A lone arginine stands out on the face of this YciI family protein from Hyphomicrobiales, the target here: it ends a strand whose neighbouring side chains are small or greasy, so it is a charged spot beside a largely hydrophobic surface. Every structure and every verdict on binding below comes from computation, not measurement.

Target sequence: MLFAVLLQDDPERLHLREGHRDEHLAYVAAQGGRIIAVGALRPQPEDEPQGALWLVHADTKEAAQALVEGDPFFKLGLRRSVYIFHWRKGVWSEPFARCMSTIDGETNT

Starting binder, an 82-residue minibinder: SELDDVYYVELTLKDKNGKVLRIVVDEFYILNKDFDFDDFDFDDDDGSAAGAIADIIAAAVLAISKEFADDLESYEIKIYKR

Modelled complex:
């Protein structure tokens, strides 16, 4: 099953990101391909990272939770909140399809 | 390869009251490049890696946006390569 994992950081503990980044990245890379994709969450474009988004392939929600709990960032108490959702291709209304068709922002590169 | 690309993604959600939520996913990349995306129904597209990445991000963010699920009026996703 696929899961979307939203990780929100404690704003008072963000210094843990710099001190433990290599340990975190090594952990994420060592999960046998179960963590499929990763990205850093920002509240606003100009903010420093304050969370993460993962795409996870796991047998159960409990298995996805265990991947989160094994992370040095979780063990050190960086993560304030953990949200795990089953990934489903949603049939969103036409606004989703129209918004996707207007993405041509590659012109900035 | 598109699977080696790093993305910056901006999602804007608007509810029926005009309230706006912005979510930024930066440094987004595929970590498991051997993952078989064709076994999962990513819009039945031509197997484009960029299309699959856009669908993964959109579906993940929309699934997380439960507080807007019943009141969502519109949303916009902007995806940029780094």
């Amino acid at each position: 099953m696929l899961f979307a994992v939203l990780l929100q950081d404690d704003p008072e503990r963000l210094h843990l990101r710099e001190g433990h980044r290599d340990e975190h990245l090594a952990y994420v890379a060592a999960q046998g391909g179960r963590i499929i994709a990763v990205g850093a969450l920002r509240p606003q474009p100009e903010d420093e990272p304050q969370g993460a988004l993962w795409l996870v392939h796991a047998d159960t929600k409990e298995a996805a939770q265990a991947l989160v709990e094994g992370d040095p960032f979780f063990k050190l108490g960086l993560r304030r909140s953990v949200y795990i959702f089953h990934w489903r291709k949603g049939v969103w209304s036409e606004p989703f399809a129209r918004c996707m068709s207007t993405i041509d922002g590659e012109t900035n590169t | 390869s598109e699977l080696d690309d790093v993305y910056y993604v901006e999602l804007t959600l608007k509810d029926k009251n005009g309230k706006v939520l912005r979510i930024v996913v930066d440094e987004f990349y595929i970590l498991n490049k051997d993952f078989d995306f064709d076994d999962f129904d990513f819009d039945d597209d031509d197997g484009s890696a960029a299309g699959a990445i856009a669908d993964i991000i959109a579906a993940a963010v929309l699934a997380i946006s439960k507080e807007f699920a019943d009141d969502l009026e519109s949303y916009e996703i902007k995806i940029y390569k780094r």

The arginine is R42 of the target. Its strand runs back through L41, A40, G39 and V38, and L53, L55, F85, W87, W92 and F96 add further hydrophobic surface. In the starting model, binder strand 2 (V24 to D26) pairs with the R42 strand, a loop from L31 to D43 crosses L2, I36 and H57, and helix 1 lies over the aromatic side chains. Each trial applies its replacements to the current lead, which at first is the starting design.

Trial 1 combines E10D, F37Y, F40V and Y75N. In the binder, E10 on strand 1 only skirts target P45, loop residues F37 and F40 rest against I36 and against L2 and H57, and Y75 on strand 4 covers P95 and F96 while its side chain hydrogen-bonds to the backbone of F96. For this variant, predicted affinity relative to the current lead falls, by a large margin. The model finds no reliable placement, so no new contacts can be read. N75 and V40 both give up aromatic surface, which may contribute, but the four replacements cannot be separated. The lead is unchanged.

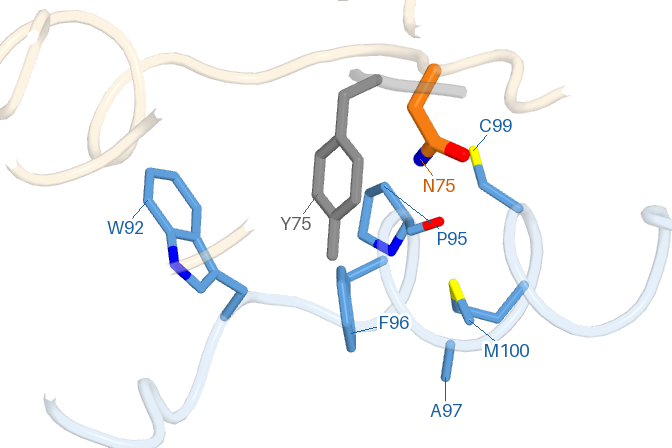
Close-up of Y75N, laid onto the earlier design's pose, with the old side chain gray, the new one orange and target residues, including P95 and F96, blue. The close-ups each come from a single predicted structure, whose polar contacts are dashed; only those that persist from model to model count as bonds in the text.

Trial 2 combines V25L, F40Y, I57L and A58L. V25, on strand 2, touches target G39, L41 and L53; F40 meets L2 and H57; on helix 1, A58 meets F96 and I57 has no steady partner. Our model suggests that the set greatly enhances recognition of the target. L25 keeps all three partners, Y40 keeps L2, and L57 gains L53, while L58 loses its steady contact and the whole pose shifts. Extra greasy bulk near L53 is a plausible reason, though no single replacement earns the credit. All four carry forward.

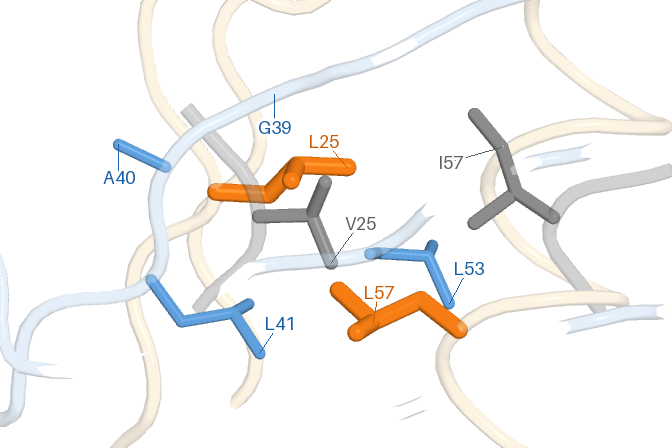
Close-up of V25L and I57L beside target residues G39, L41 and L53.

Trial 3 combines F35L and L72M. F35, in the loop, lies against target L2, I36 and H57; L72, in another loop, has no steady contact. The binding outlook is likely negative, with a plain predicted loss. L35 still reaches L2 and I36 but not H57, and M72 touches nothing steadily. Losing the aromatic ring beside H57 probably matters, since position 72 shows no contact either way. The lead stays as it is.

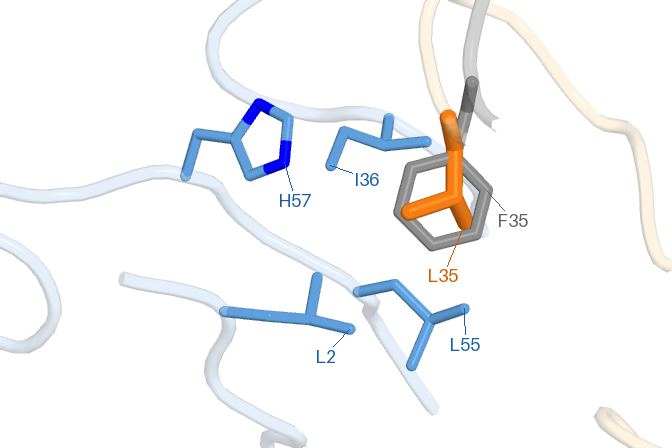
Close-up of F35L beside target residues L2, I36 and H57.

Trial 4 combines Y8V and I64M. Y8, on strand 1, only grazes target P45, while I64, on helix 1, rests against L6 and Y83. If this pair goes ahead, the current lead is expected to be much the better binder. Yet M64 keeps both partners and adds F85, and binder E27 gains a salt bridge with R42. F28 does lose G39 and L53, but the contacts do not account for so large a drop. Neither replacement is kept.

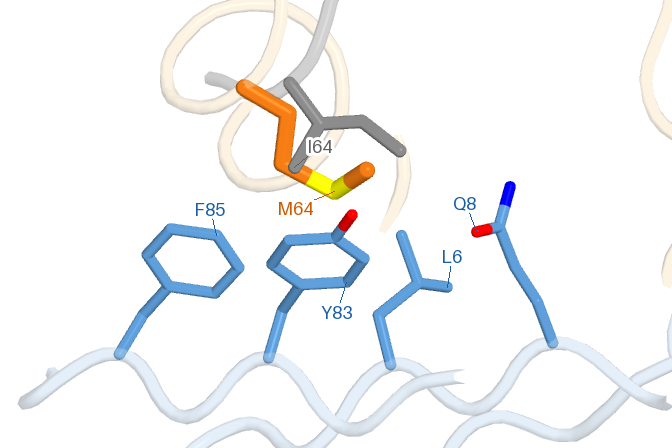
Close-up of I64M beside target residues L6, Y83 and F85.

Trial 5 combines R22K and L25V, both on strand 2. R22 leans on target P45, and L25 covers G39, L41 and L53. For this variant, predicted affinity relative to the current lead falls steeply. K22 moves to Q44, and V25 holds G39 and L41 but no longer reaches L53. The shorter valine probably leaves that greasy surface less well covered, although R22K may share the blame. The lead keeps R22 and L25.

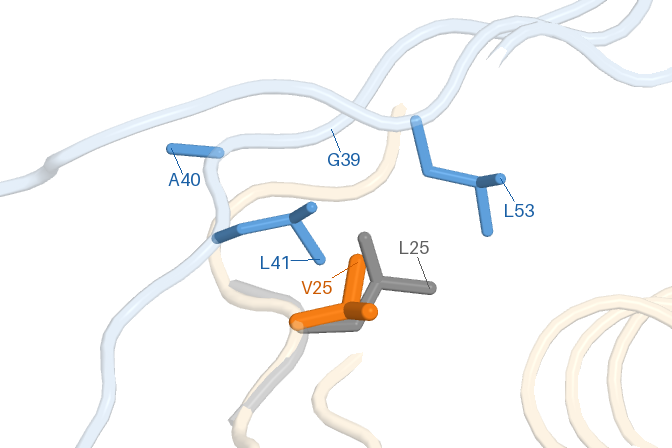
Close-up of L25V beside target residues G39, L41 and L53.

Trial 6 combines F28N and L72K. F28, on strand 3, is buried against target A37, V38, G39, L53 and L55; L72 has no steady contact. Our model suggests that the pair badly hinders recognition of the target. No dependable pose emerges. Polar asparagine is a poor match for this hydrophobic patch, so F28N is the likelier cause, though it is not tested alone. The lead is retained.

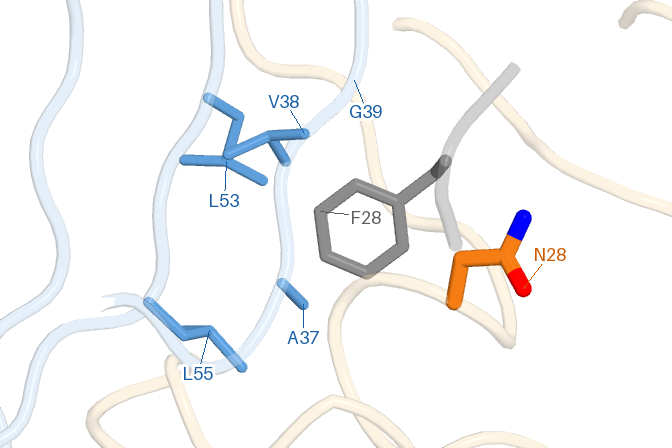
Close-up of F28N, laid onto the earlier design's pose, beside target residues A37, V38, L53 and L55.

Trial 7 combines E27D and A60V. E27, in a loop, forms a salt bridge with target R21, and A60, on helix 1, touches F85. The binding outlook is likely positive, a plain predicted gain. D27 loses the salt bridge and sits loosely near V38 and G39, while V60 keeps F85. Nearby, I56 loses W87 and L57 loses L53. Valine's added greasy bulk beside F85 may help, but the contacts alone do not explain the gain. Both replacements join the lead.

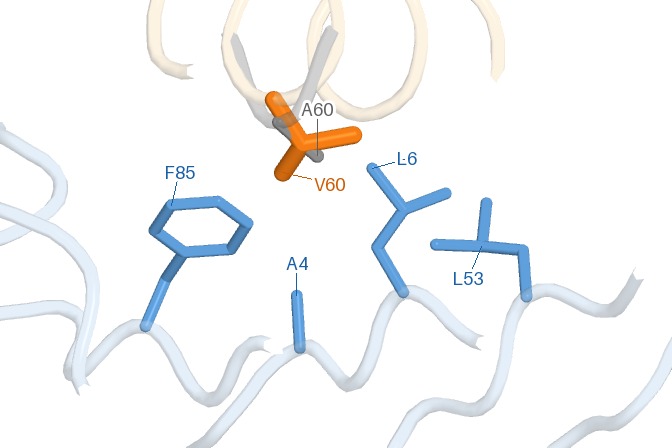
Close-up of A60V beside target residues L6 and F85.

Trial 8 combines V24W, D27I, I30Y and Y40K. V24, on strand 2, pairs with the R42 backbone and covers R42, Q44 and P45 of the target; D27 and I30 have only loose contacts; Y40 touches L2 and W87 and hydrogen-bonds to H57. If this set goes ahead, the current lead is predicted to be the better binder. W24 keeps V24's partners, I27 and Y30 stay loose, and K40 has no steady contact. Lysine's charge suits L2 and W87 poorly, a possible reason among four replacements. None is adopted.

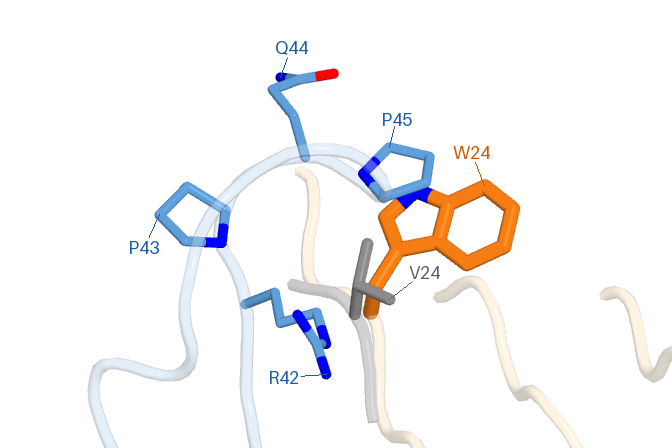
Close-up of V24W, with the old binder laid onto the new pose, beside target residues R42, Q44 and P45.

Trial 9 combines L31M and I56P. L31, in the loop, pairs through its backbone with target I36 and touches V38; I56, on helix 1, meets L55 and W92. For this variant, predicted affinity relative to the current lead falls by a large margin. M31 keeps its pairing and adds V28, A29 and I36 side contacts, while P56 keeps L55 and trades W92 for W87. Since contacts largely survive, proline's tendency to disrupt helices is the likelier problem. The lead stands.

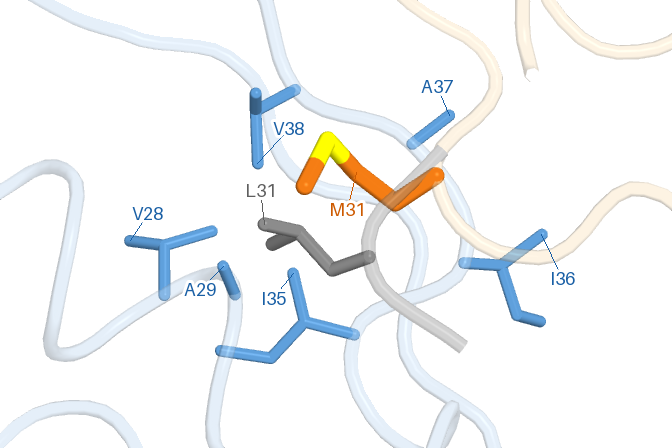
Close-up of L31M beside target residues V28, A29, I36 and V38.

Trial 10 combines L25F, L31M, N32M and Y40K. L25 covers target G39, L41 and L53; L31 pairs with I36; N32 does too, while its side chain hydrogen-bonds to the backbone of G33; Y40 meets L2, W87 and H57. Our model suggests that the set strongly hinders recognition of the target. It yields no trustworthy pose. Methionine cannot replace the hydrogen bond of N32's side chain, which may be one cost of several. The lead is untouched.

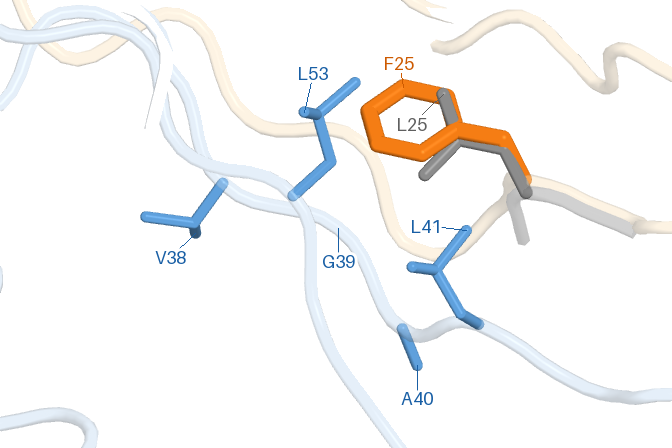
Close-up of L25F, laid onto the earlier design's pose, beside target residues G39, L41 and L53.

Trial 11 combines D26Y and I56R. D26, on strand 2, pairs with the backbone of target A40 and forms a salt bridge with R42; I56 lies against L55 and W92. The binding outlook is likely negative, and strongly so. Again the model cannot place the variant with confidence. Tyrosine lacks the negative charge that answers R42, and I56R may add its own penalty. D26 and I56 remain.

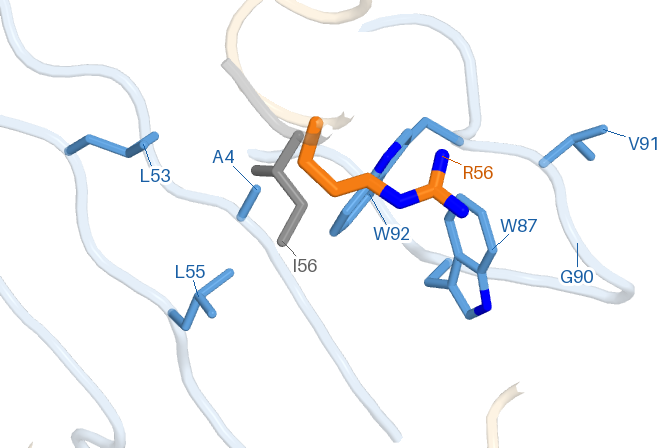
Close-up of I56R, laid onto the earlier design's pose, beside target residues L55 and W92.

Trial 12 combines L3F and F28L. L3, in a loop, has no steady contact, whereas F28 covers target A37, V38, G39, L53 and L55. If this pair goes ahead, the current lead is predicted to be outperformed, by a plain margin. F3 now meets L25 and A29, while L28 sits only loosely near A37, V38 and G39. D27 and Y29 both gain contact with R21, and Y40 loses its hydrogen bond to H57. F3's new hydrophobic contact is a plausible benefit; whether F28L helps is unclear. Both carry forward.

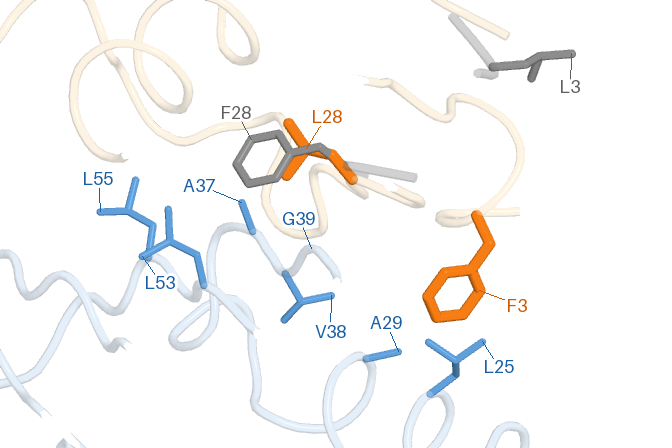
Close-up of F28L and L3F beside target residues L25, A29, V38 and L53.

Trial 13 combines R22T and D38G. R22 rests on target P45, and D38, in the loop, has no steady contact. For this variant, predicted affinity relative to the current lead stays about level. T22 keeps only loose contact with P43, Q44 and P45, and neighbouring D39 exchanges a backbone hydrogen bond to K89 for a salt bridge with it. That exchange may offset the lost packing. The lead remains in place.

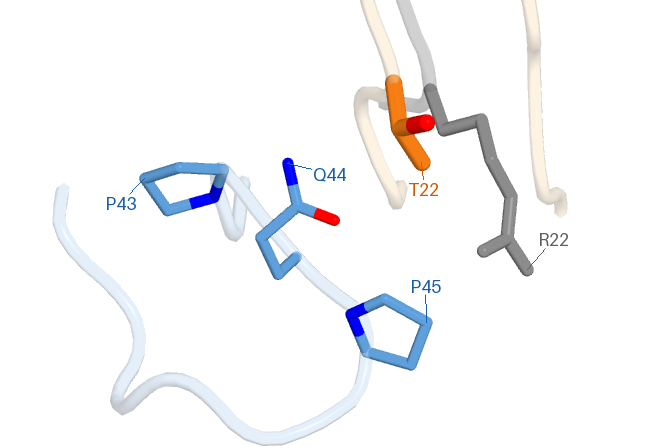
Close-up of R22T beside target residues P43, Q44 and P45.

Trial 14 combines I23V and A59G. I23, on strand 2, touches target L41; A59, on helix 1, meets W87, F96 and M100. Our model suggests that the pair barely affects recognition of the target. V23 and G59 both have only loose contacts, and L62 and A63 lose F96 and M100 respectively. The thinner contacts would suggest a loss, so they do not explain the level result. The lead is kept.

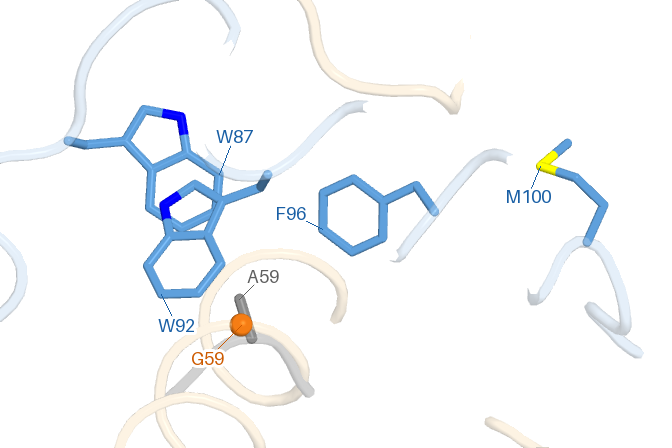
Close-up of A59G beside target residues W87, F96 and M100.

Trial 15 combines V24Y and N32Y. V24 pairs with the target's R42 backbone and covers R42 and P45; N32 pairs with I36, and its side chain hydrogen-bonds to the backbone of G33. The binding outlook is likely negative, a plain predicted loss. Y24 keeps its partners and adds P43 and Q44; Y32 keeps its pairing but loses the G33 hydrogen bond. That lost polar contact may matter, though V24Y is not cleared. Neither replacement is taken up.

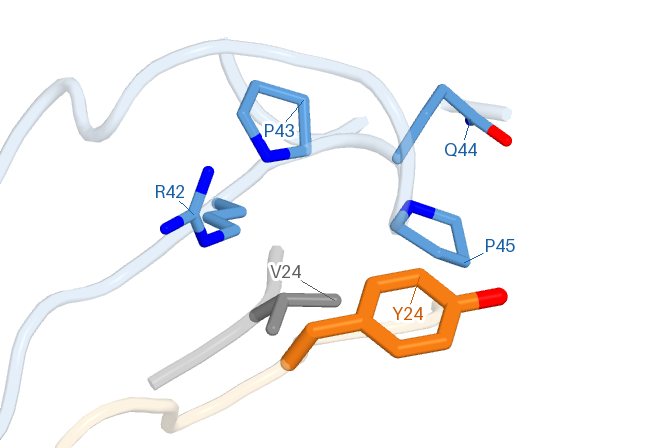
Close-up of V24Y beside target residues R42, P43, Q44 and P45.

Trial 16 combines R22K and D55F. R22 rests on target P45, and D55, on helix 1, sits loosely near F96. If this pair goes ahead, the current lead is expected to be roughly matched. K22 has only loose contacts near P45, while F55 gains F96 and M100. I53 loses A37 and L55, so gains and losses in packing may cancel. The lead is not replaced.

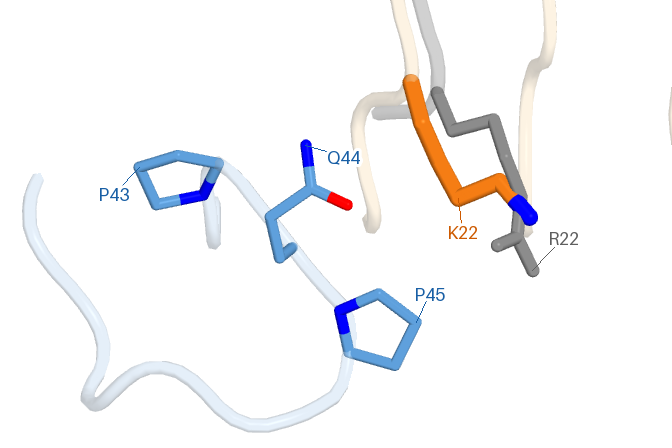
Close-up of R22K beside target residues P43, Q44 and P45.

The best design overall is therefore the one from trial 12, predicted to be far better than the start. It carries L3F, V25L, E27D, F28L, F40Y, I57L, A58L and A60V.

Final binder sequence: SEFDDVYYVELTLKDKNGKVLRIVLDDLYILNKDFDFDDYDFDDDDGSAAGAIADILLAVVLAISKEFADDLESYEIKIYKR

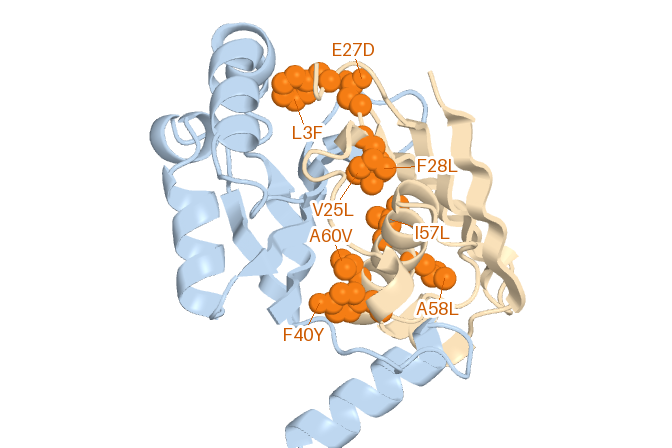
The whole final complex, target pale blue and binder pale orange, with side chains that differ from the start shown as orange spheres.

Taken together, the predictions favor a binder that pairs with the target's R42 strand and keeps greasy side chains over its hydrophobic surface. Position 25 favors leucine: it arrives in a gain, and valine and phenylalanine there both appear in large losses, always with other replacements. Position 26 favors aspartate, whose charge answers R42. Position 28 favors a hydrophobic side chain; leucine is accepted, while asparagine accompanies a collapse. In the loop, N32 is worth keeping, F35 favors an aromatic ring, and position 40 favors phenylalanine or tyrosine over valine or lysine. On the helix, I56 is best left alone, since proline and arginine both coincide with large losses, and valine at 60 fits beside F85. F3 offers a further hydrophobic contact with L25 and A29.

Position 22 looks more forgiving, with threonine and lysine each appearing in a level result, and so does A59G. Larger aromatic residues at 24 bring no predicted benefit in the sets tried. What to avoid is charge or polarity against the greasy surface, lost charge opposite R42, and proline in the helix. Because every trial combines replacements, these remain leanings, not isolated effects.